Redesigning a minibinder for a phage tail assembly protein

The target, a phage tail assembly protein from Sphingomonadaceae, or possibly one domain of it: MTDATVTLDEPIVRGEQKISTLGLRRPKSGELRGLSMIDLVQLKVDAVHELLPRITVPPLIMAEVHDLSPADMFKLSTEIAGFFLPKESAASPNA

The starting design, an 88-residue minibinder: SEEEEEEELSTPEGRLRHIARLNYILAKVFQRLLDEGKISPSISAEEFLRRLKEAVIEQARRRGMRNTRGIDEHVRALYEYFKEVWLQ

The site on the target is mostly helical. One stretch supplies M37, I38, V41, Q42 and V45, with the loop residues L43 and K44 among them. Another supplies P70, A71, M73, F74, K75, T78, E79, A81, G82 and F84, then runs into a loop at L85 and P86. Much of this surface is hydrophobic, with polar and charged side chains scattered through it.

Every structure and binding effect here is computed, and none is measured. Each step makes one or two swaps in the parent sequence, meaning the best design so far, and is judged against it. Residues belong to the binder unless marked as the target's. At the outset, the modelling cannot place the binder on the target with confidence.

Step 1. As a result of V85->L, predicted affinity decreases. The swap, in helix 4, keeps the position hydrophobic and lengthens the side chain by one carbon. Neither version has a reliable placement on the target, so there are no contacts to explain the drop. The starting design remains the parent.

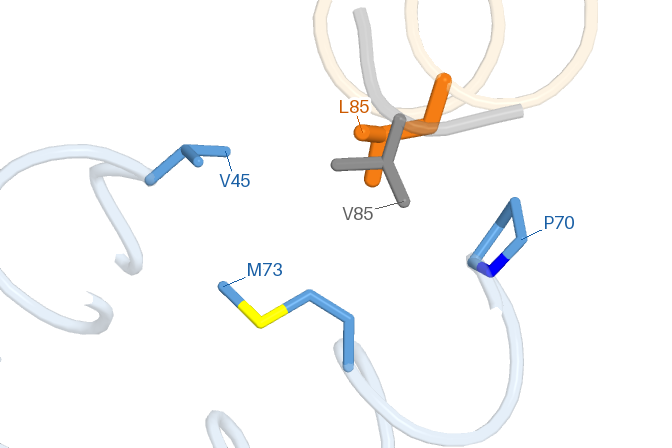
V85->L near target V45, P70 and M73, with the old side chain in gray, the new one in orange and the target's residues in blue. Dashes in these pictures mark polar contacts in a single prediction; some don't hold up in repeat predictions, and the text doesn't count them.

Step 2. Binding-wise, the variant with K28->L and Y81->F is predicted to be impaired. Helix 2 gives up a positive charge and helix 4 a hydroxyl, making both positions greasier. The binder's placement stays uncertain and the two effects cannot be separated. Neither swap is kept.

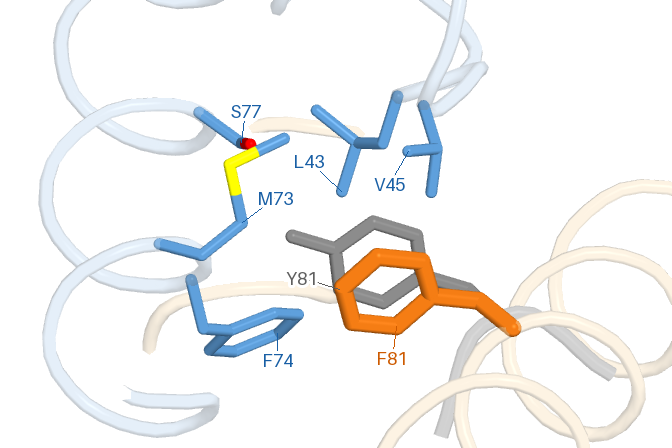
Y81->F with target L43, V45, M73, F74 and S77.

Step 3. For L16->R together with R17->F, the computed effect on binding is unfavorable. The pair preserves the net charge of helix 2 but reverses the order of a hydrophobic residue and a charged one. Neighbors in a helix point about 100 degrees apart, so this changes which face is oily. With no dependable model of the complex, that is only a possible cause, and the parent stands.

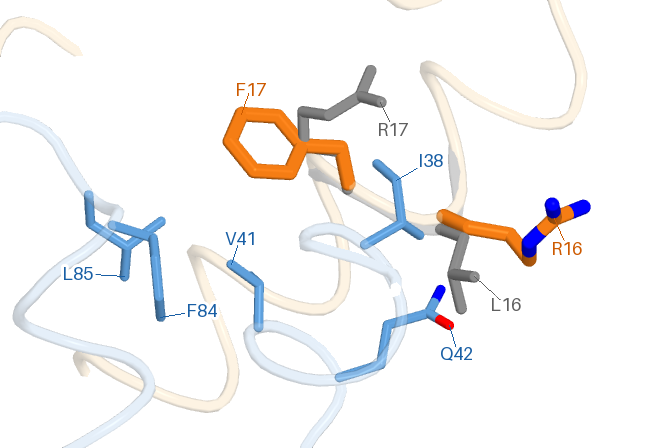
L16->R and R17->F with target I38, V41, Q42, F84 and L85, the old binder overlaid on the new pose.

Step 4. With the parent sequence as the baseline, combining R21->F and W86->A lowers predicted affinity for the target. Helix 2 trades a charge for an aromatic ring, while helix 4 loses its bulky tryptophan. Either could be responsible, and the docking is too uncertain to say which. Both are dropped.

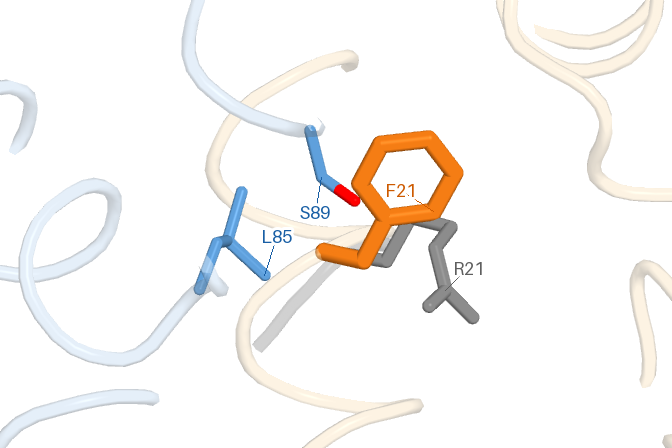
R21->F with target L85 and S89.

Step 5. F30->K is flagged for a possible loss of affinity in the prediction. A flexible, charged chain replaces a hydrophobic ring in helix 2. Lysine is costly to bury, whether in the binder's core or at an interface, which may be the trouble, though no trustworthy contacts confirm it. F30 stays.

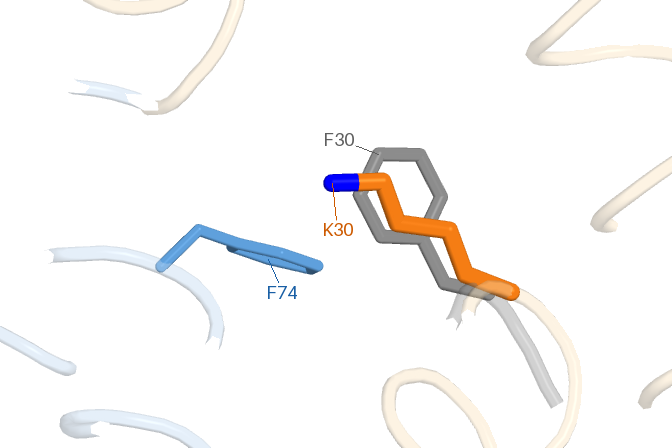
F30->K with target F74, the old binder overlaid on the new pose.

Step 6. Carrying K28->E and V85->I, the modelled complex appears less stable than the parent's. One swap reverses a charge in helix 2. The other enlarges a helix 4 side chain while keeping valine's branch next to the backbone. The binder still has no settled position, so neither can be singled out, and the pair is discarded.

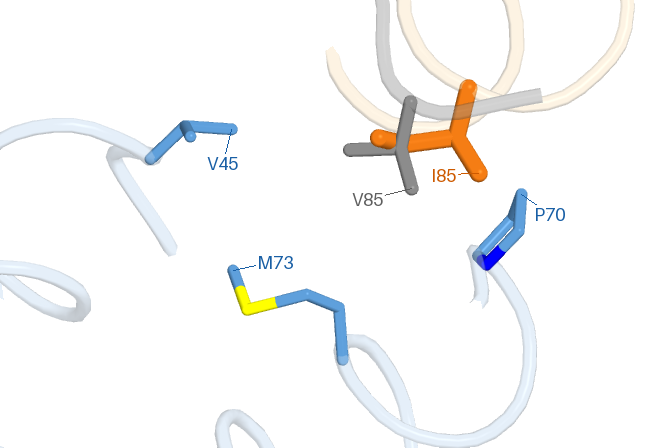
V85->I with target V45, P70 and M73.

Step 7. With K28->I alone, computed affinity falls, and the parent keeps its lysine. Leucine, glutamate and isoleucine have now all appeared here in weaker-ranked designs, although only this swap is isolated. Each removes the positive charge, which hints that the charge is useful, but the uncertain pose cannot show how.

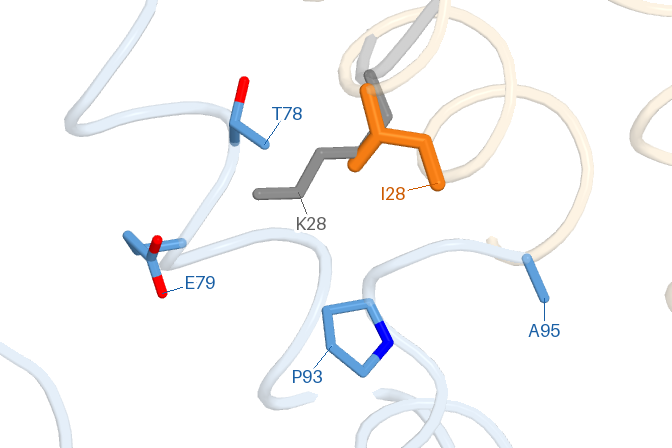
K28->I with target T78, E79, P93 and A95.

Step 8. The A20->V variant is expected to bind less well than the parent. Valine adds two methyl groups in helix 2 and is less comfortable in a helix than alanine. Crowding or a less stable helix could each account for the result, and there is no firm interface to check. The swap is set aside.

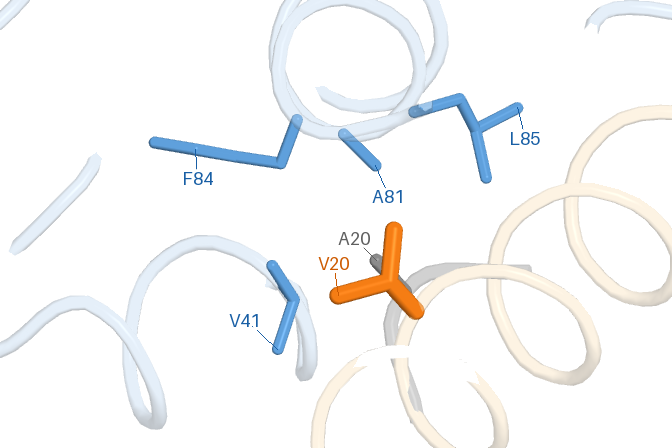
A20->V with target V41, A81, F84 and L85.

Step 9. For Y24->V, the predicted effect on binding is unfavorable. This helix 2 position stays hydrophobic but loses its ring, its hydroxyl and much of its reach. The placement remains unresolved, so lost packing is only a guess. Y24 is retained.

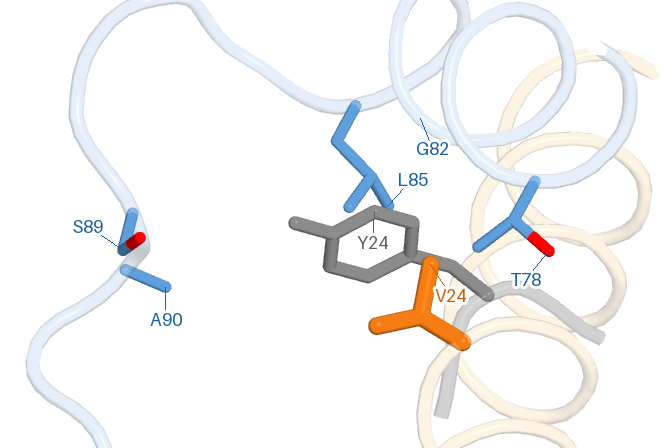
Y24->V with target T78, G82, L85, S89 and A90.

Step 10. Measured against the parent in the model, Y24->T lowers affinity for the target. Threonine is about the size of valine and offers a hydroxyl, but holds it far closer to the backbone than tyrosine does. Again without reliable contacts, the inference is simply that a short side chain, polar or not, is a poor substitute. The parent is unchanged.

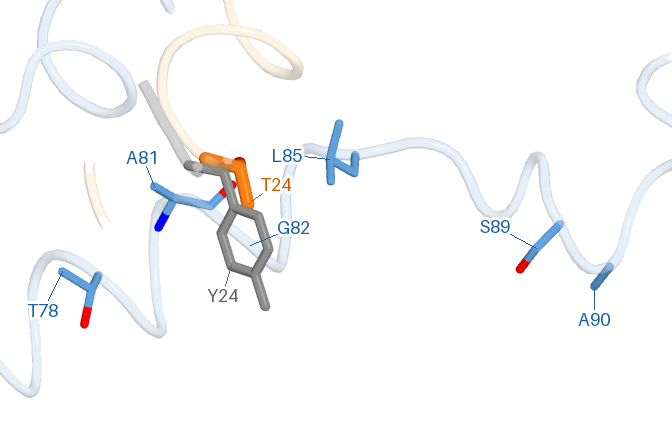
Y24->T with target T78, A81, G82, L85, S89 and A90.

Step 11. A20->R draws a flag for a possible drop in predicted affinity, and is not kept. Arginine suits helices well, so helix preference alone cannot explain both this result and valine's. Size is the simpler common thread, though the binder's position is still in doubt.

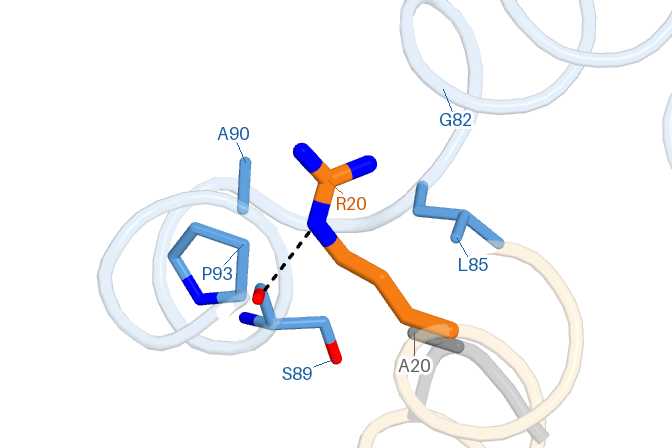
A20->R with target G82, L85, S89, A90 and P93, the old binder overlaid on the new pose.

Step 12. With A20->P and A27->S, the computed complex looks less stable than the parent's. Proline lacks the backbone NH needed for a helical hydrogen bond, and serine is more polar and less helix-friendly than alanine. Helix 2 may suffer from either, but no convincing pose emerges to decide. Both alanines stay.

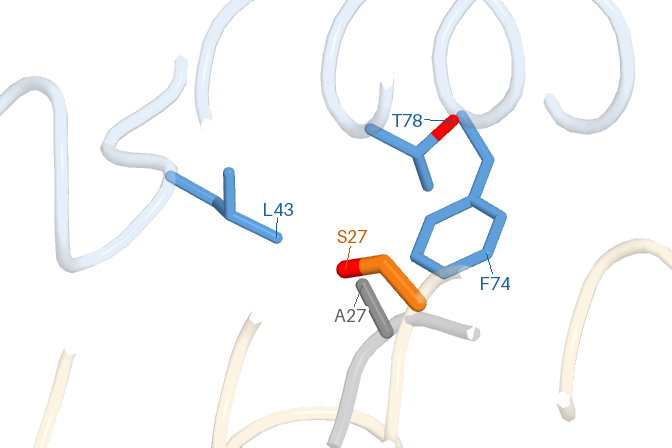
A27->S with target L43, F74 and T78.

Step 13. Following A20->Y and R21->A, predicted affinity decreases, and the starting design carries on as parent. The pair moves bulk one position along helix 2 and removes a charge. The placement is unreliable and the swaps are confounded, but all four replacements for A20 are larger than alanine, which fits a position with little spare room.

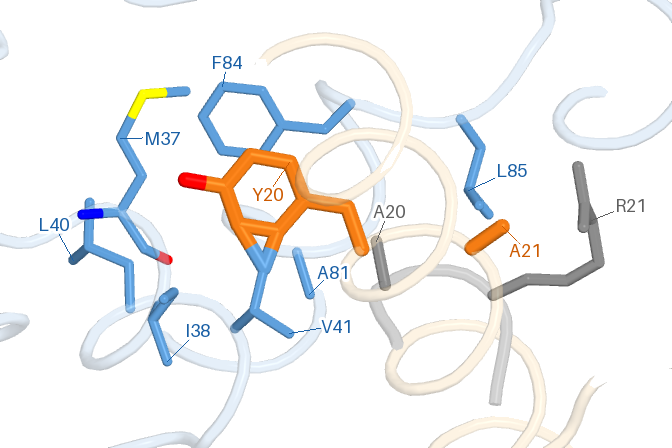
A20->Y and R21->A with target M37, I38, L40, V41, A81, F84 and L85.

Step 14. Binding-wise, the A77->R variant is predicted to be improved, and it becomes the parent. Where the alanine version could not be placed, this one has a credible pose, with R77 in helix 4 just brushing target Q42 and K44. Arginine's long chain can reach this polar patch while leaving its charge exposed to water. So light a touch does not fully explain the gain.

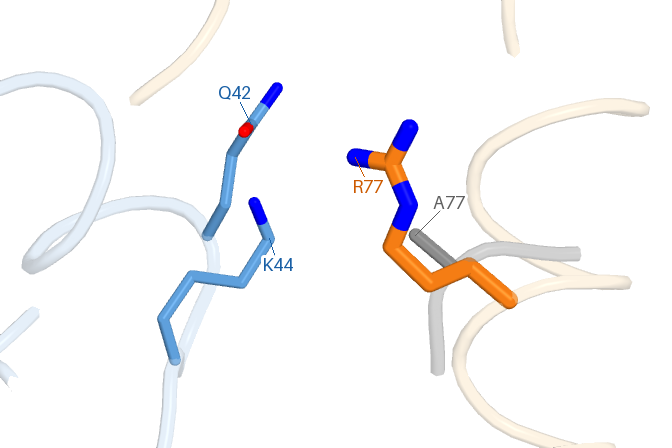
A77->R with target Q42 and K44.

Step 15. For V56->G together with Y81->T, the computed effect on binding is strongly favorable, and both are carried forward. Position 56, in helix 3, has no persistent contact with the target before or after. In helix 4, Y81 lay against target V45, whereas T81 hydrogen-bonds to the backbone of target L43 and rests on target F74. Elsewhere, I19 loses touch with target I38.

Threonine has a hydroxyl for an exposed loop backbone and a methyl for a neighboring ring, and its small size may let the helix sit closer. That makes it the likelier contributor, but neither swap is tested alone, and glycine could be acting through the binder's fold.

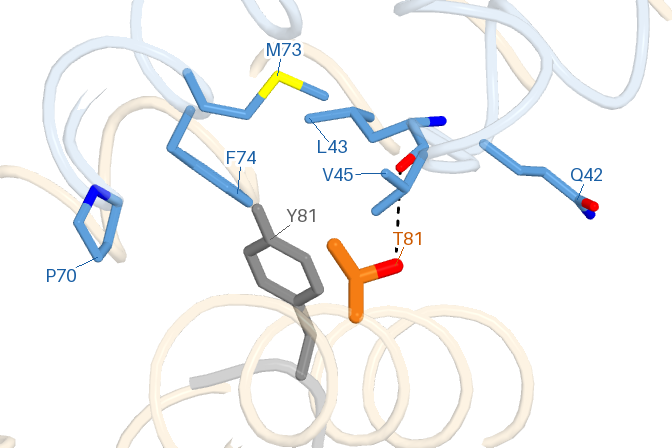
Y81->T with target Q42, L43, V45, P70, M73 and F74.

Step 16. Relative to the new parent sequence, Y24->F lowers predicted affinity for the target. Both rings lie against target T78, G82 and L85, so the local contacts do not explain the loss. Farther off, I19 regains target I38, but T81 loses its hydrogen bond to the backbone of target L43. Removing the hydroxyl may shift how the binder sits. Since valine and threonine also fared worse, the position seems to prefer the whole tyrosine, and Y24 stays.

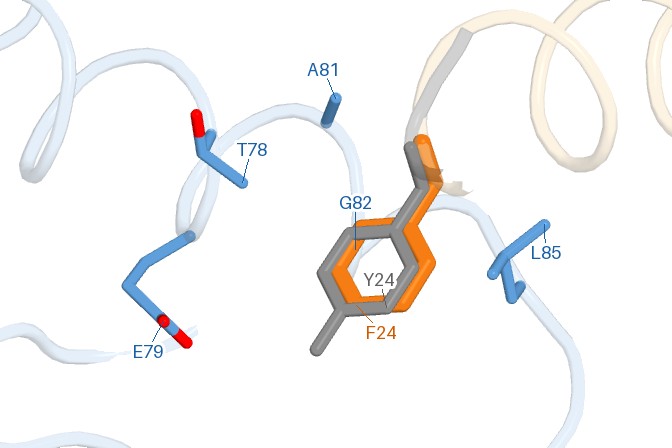
Y24->F with target T78, E79, A81, G82 and L85.

Step 17. V85->L is flagged for a large possible gain in predicted affinity, and it is kept. V85 touched only target P70, while L85 reaches target V45, P70, M73 and F74. Nearby, L78 picks up a contact with target L43. Leucine's extra length appears to fill a hydrophobic hollow that valine only borders. The same swap ranked worse in step 1, which suggests it pays off only once the intervening swaps have seated the binder.

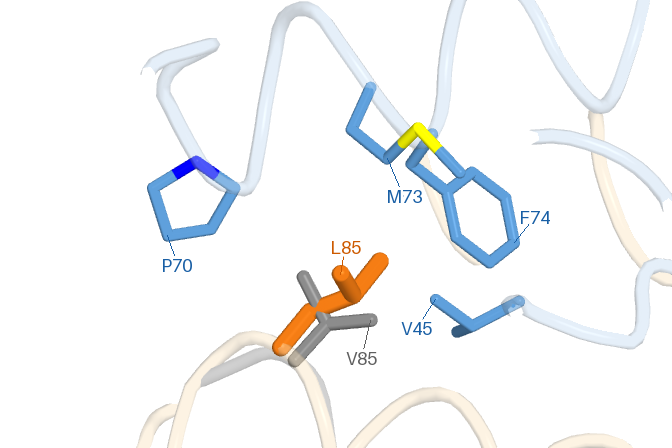
V85->L with target V45, P70, M73 and F74.

The best design overall carries V56->G, A77->R, Y81->T and V85->L. It ranks far above the start in predicted binding, and its interface is modelled with confidence.

The final sequence: SEEEEEEELSTPEGRLRHIARLNYILAKVFQRLLDEGKISPSISAEEFLRRLKEAGIEQARRRGMRNTRGIDEHVRRLYETFKELWLQ

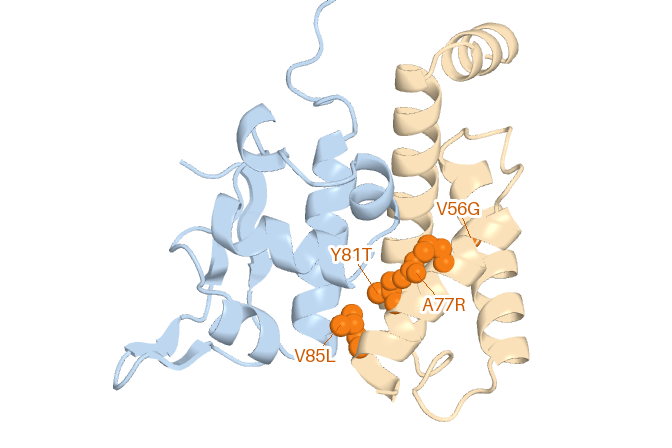
The whole final complex, with the target in pale blue, the binder in pale orange and the side chains that differ from the start as orange spheres.

What this target wants, as far as the predictions go, is two helices spread over its hydrophobic surface. Target F74 is the hub, touched by A27, F30 and Q31 from helix 2 and by L78, T81, L85 and W86 from helix 4.

On helix 4, the predictions favor leucine at 85 for the hollow around target V45, P70, M73 and F74, with W86 alongside on target P70, A71 and F74. They favor it in the company of arginine at 77, lying against target Q42 and K44, and a small hydrogen-bonding residue at 81 for the backbone of target L43. The evidence for that threonine is shared with G56.

On helix 2, they favor hydrophobic L16 and I19 against target I38, a small A20 against target V41, and tyrosine at 24 across target T78, G82 and L85. R17 and R21 rest on target P86 and L85, respectively. Polar contacts complete the fit: K28 forms a salt bridge with target E79, and Q31 a hydrogen bond with target T78.

The predictions argue against enlarging A20, trimming Y24, removing the positive charge at 28 or putting one at 30. Apart from Y24->F, those warnings come from designs with uncertain placement, so they are tentative, and a swap that ranks poorly at that stage can deserve another try once the pose is settled.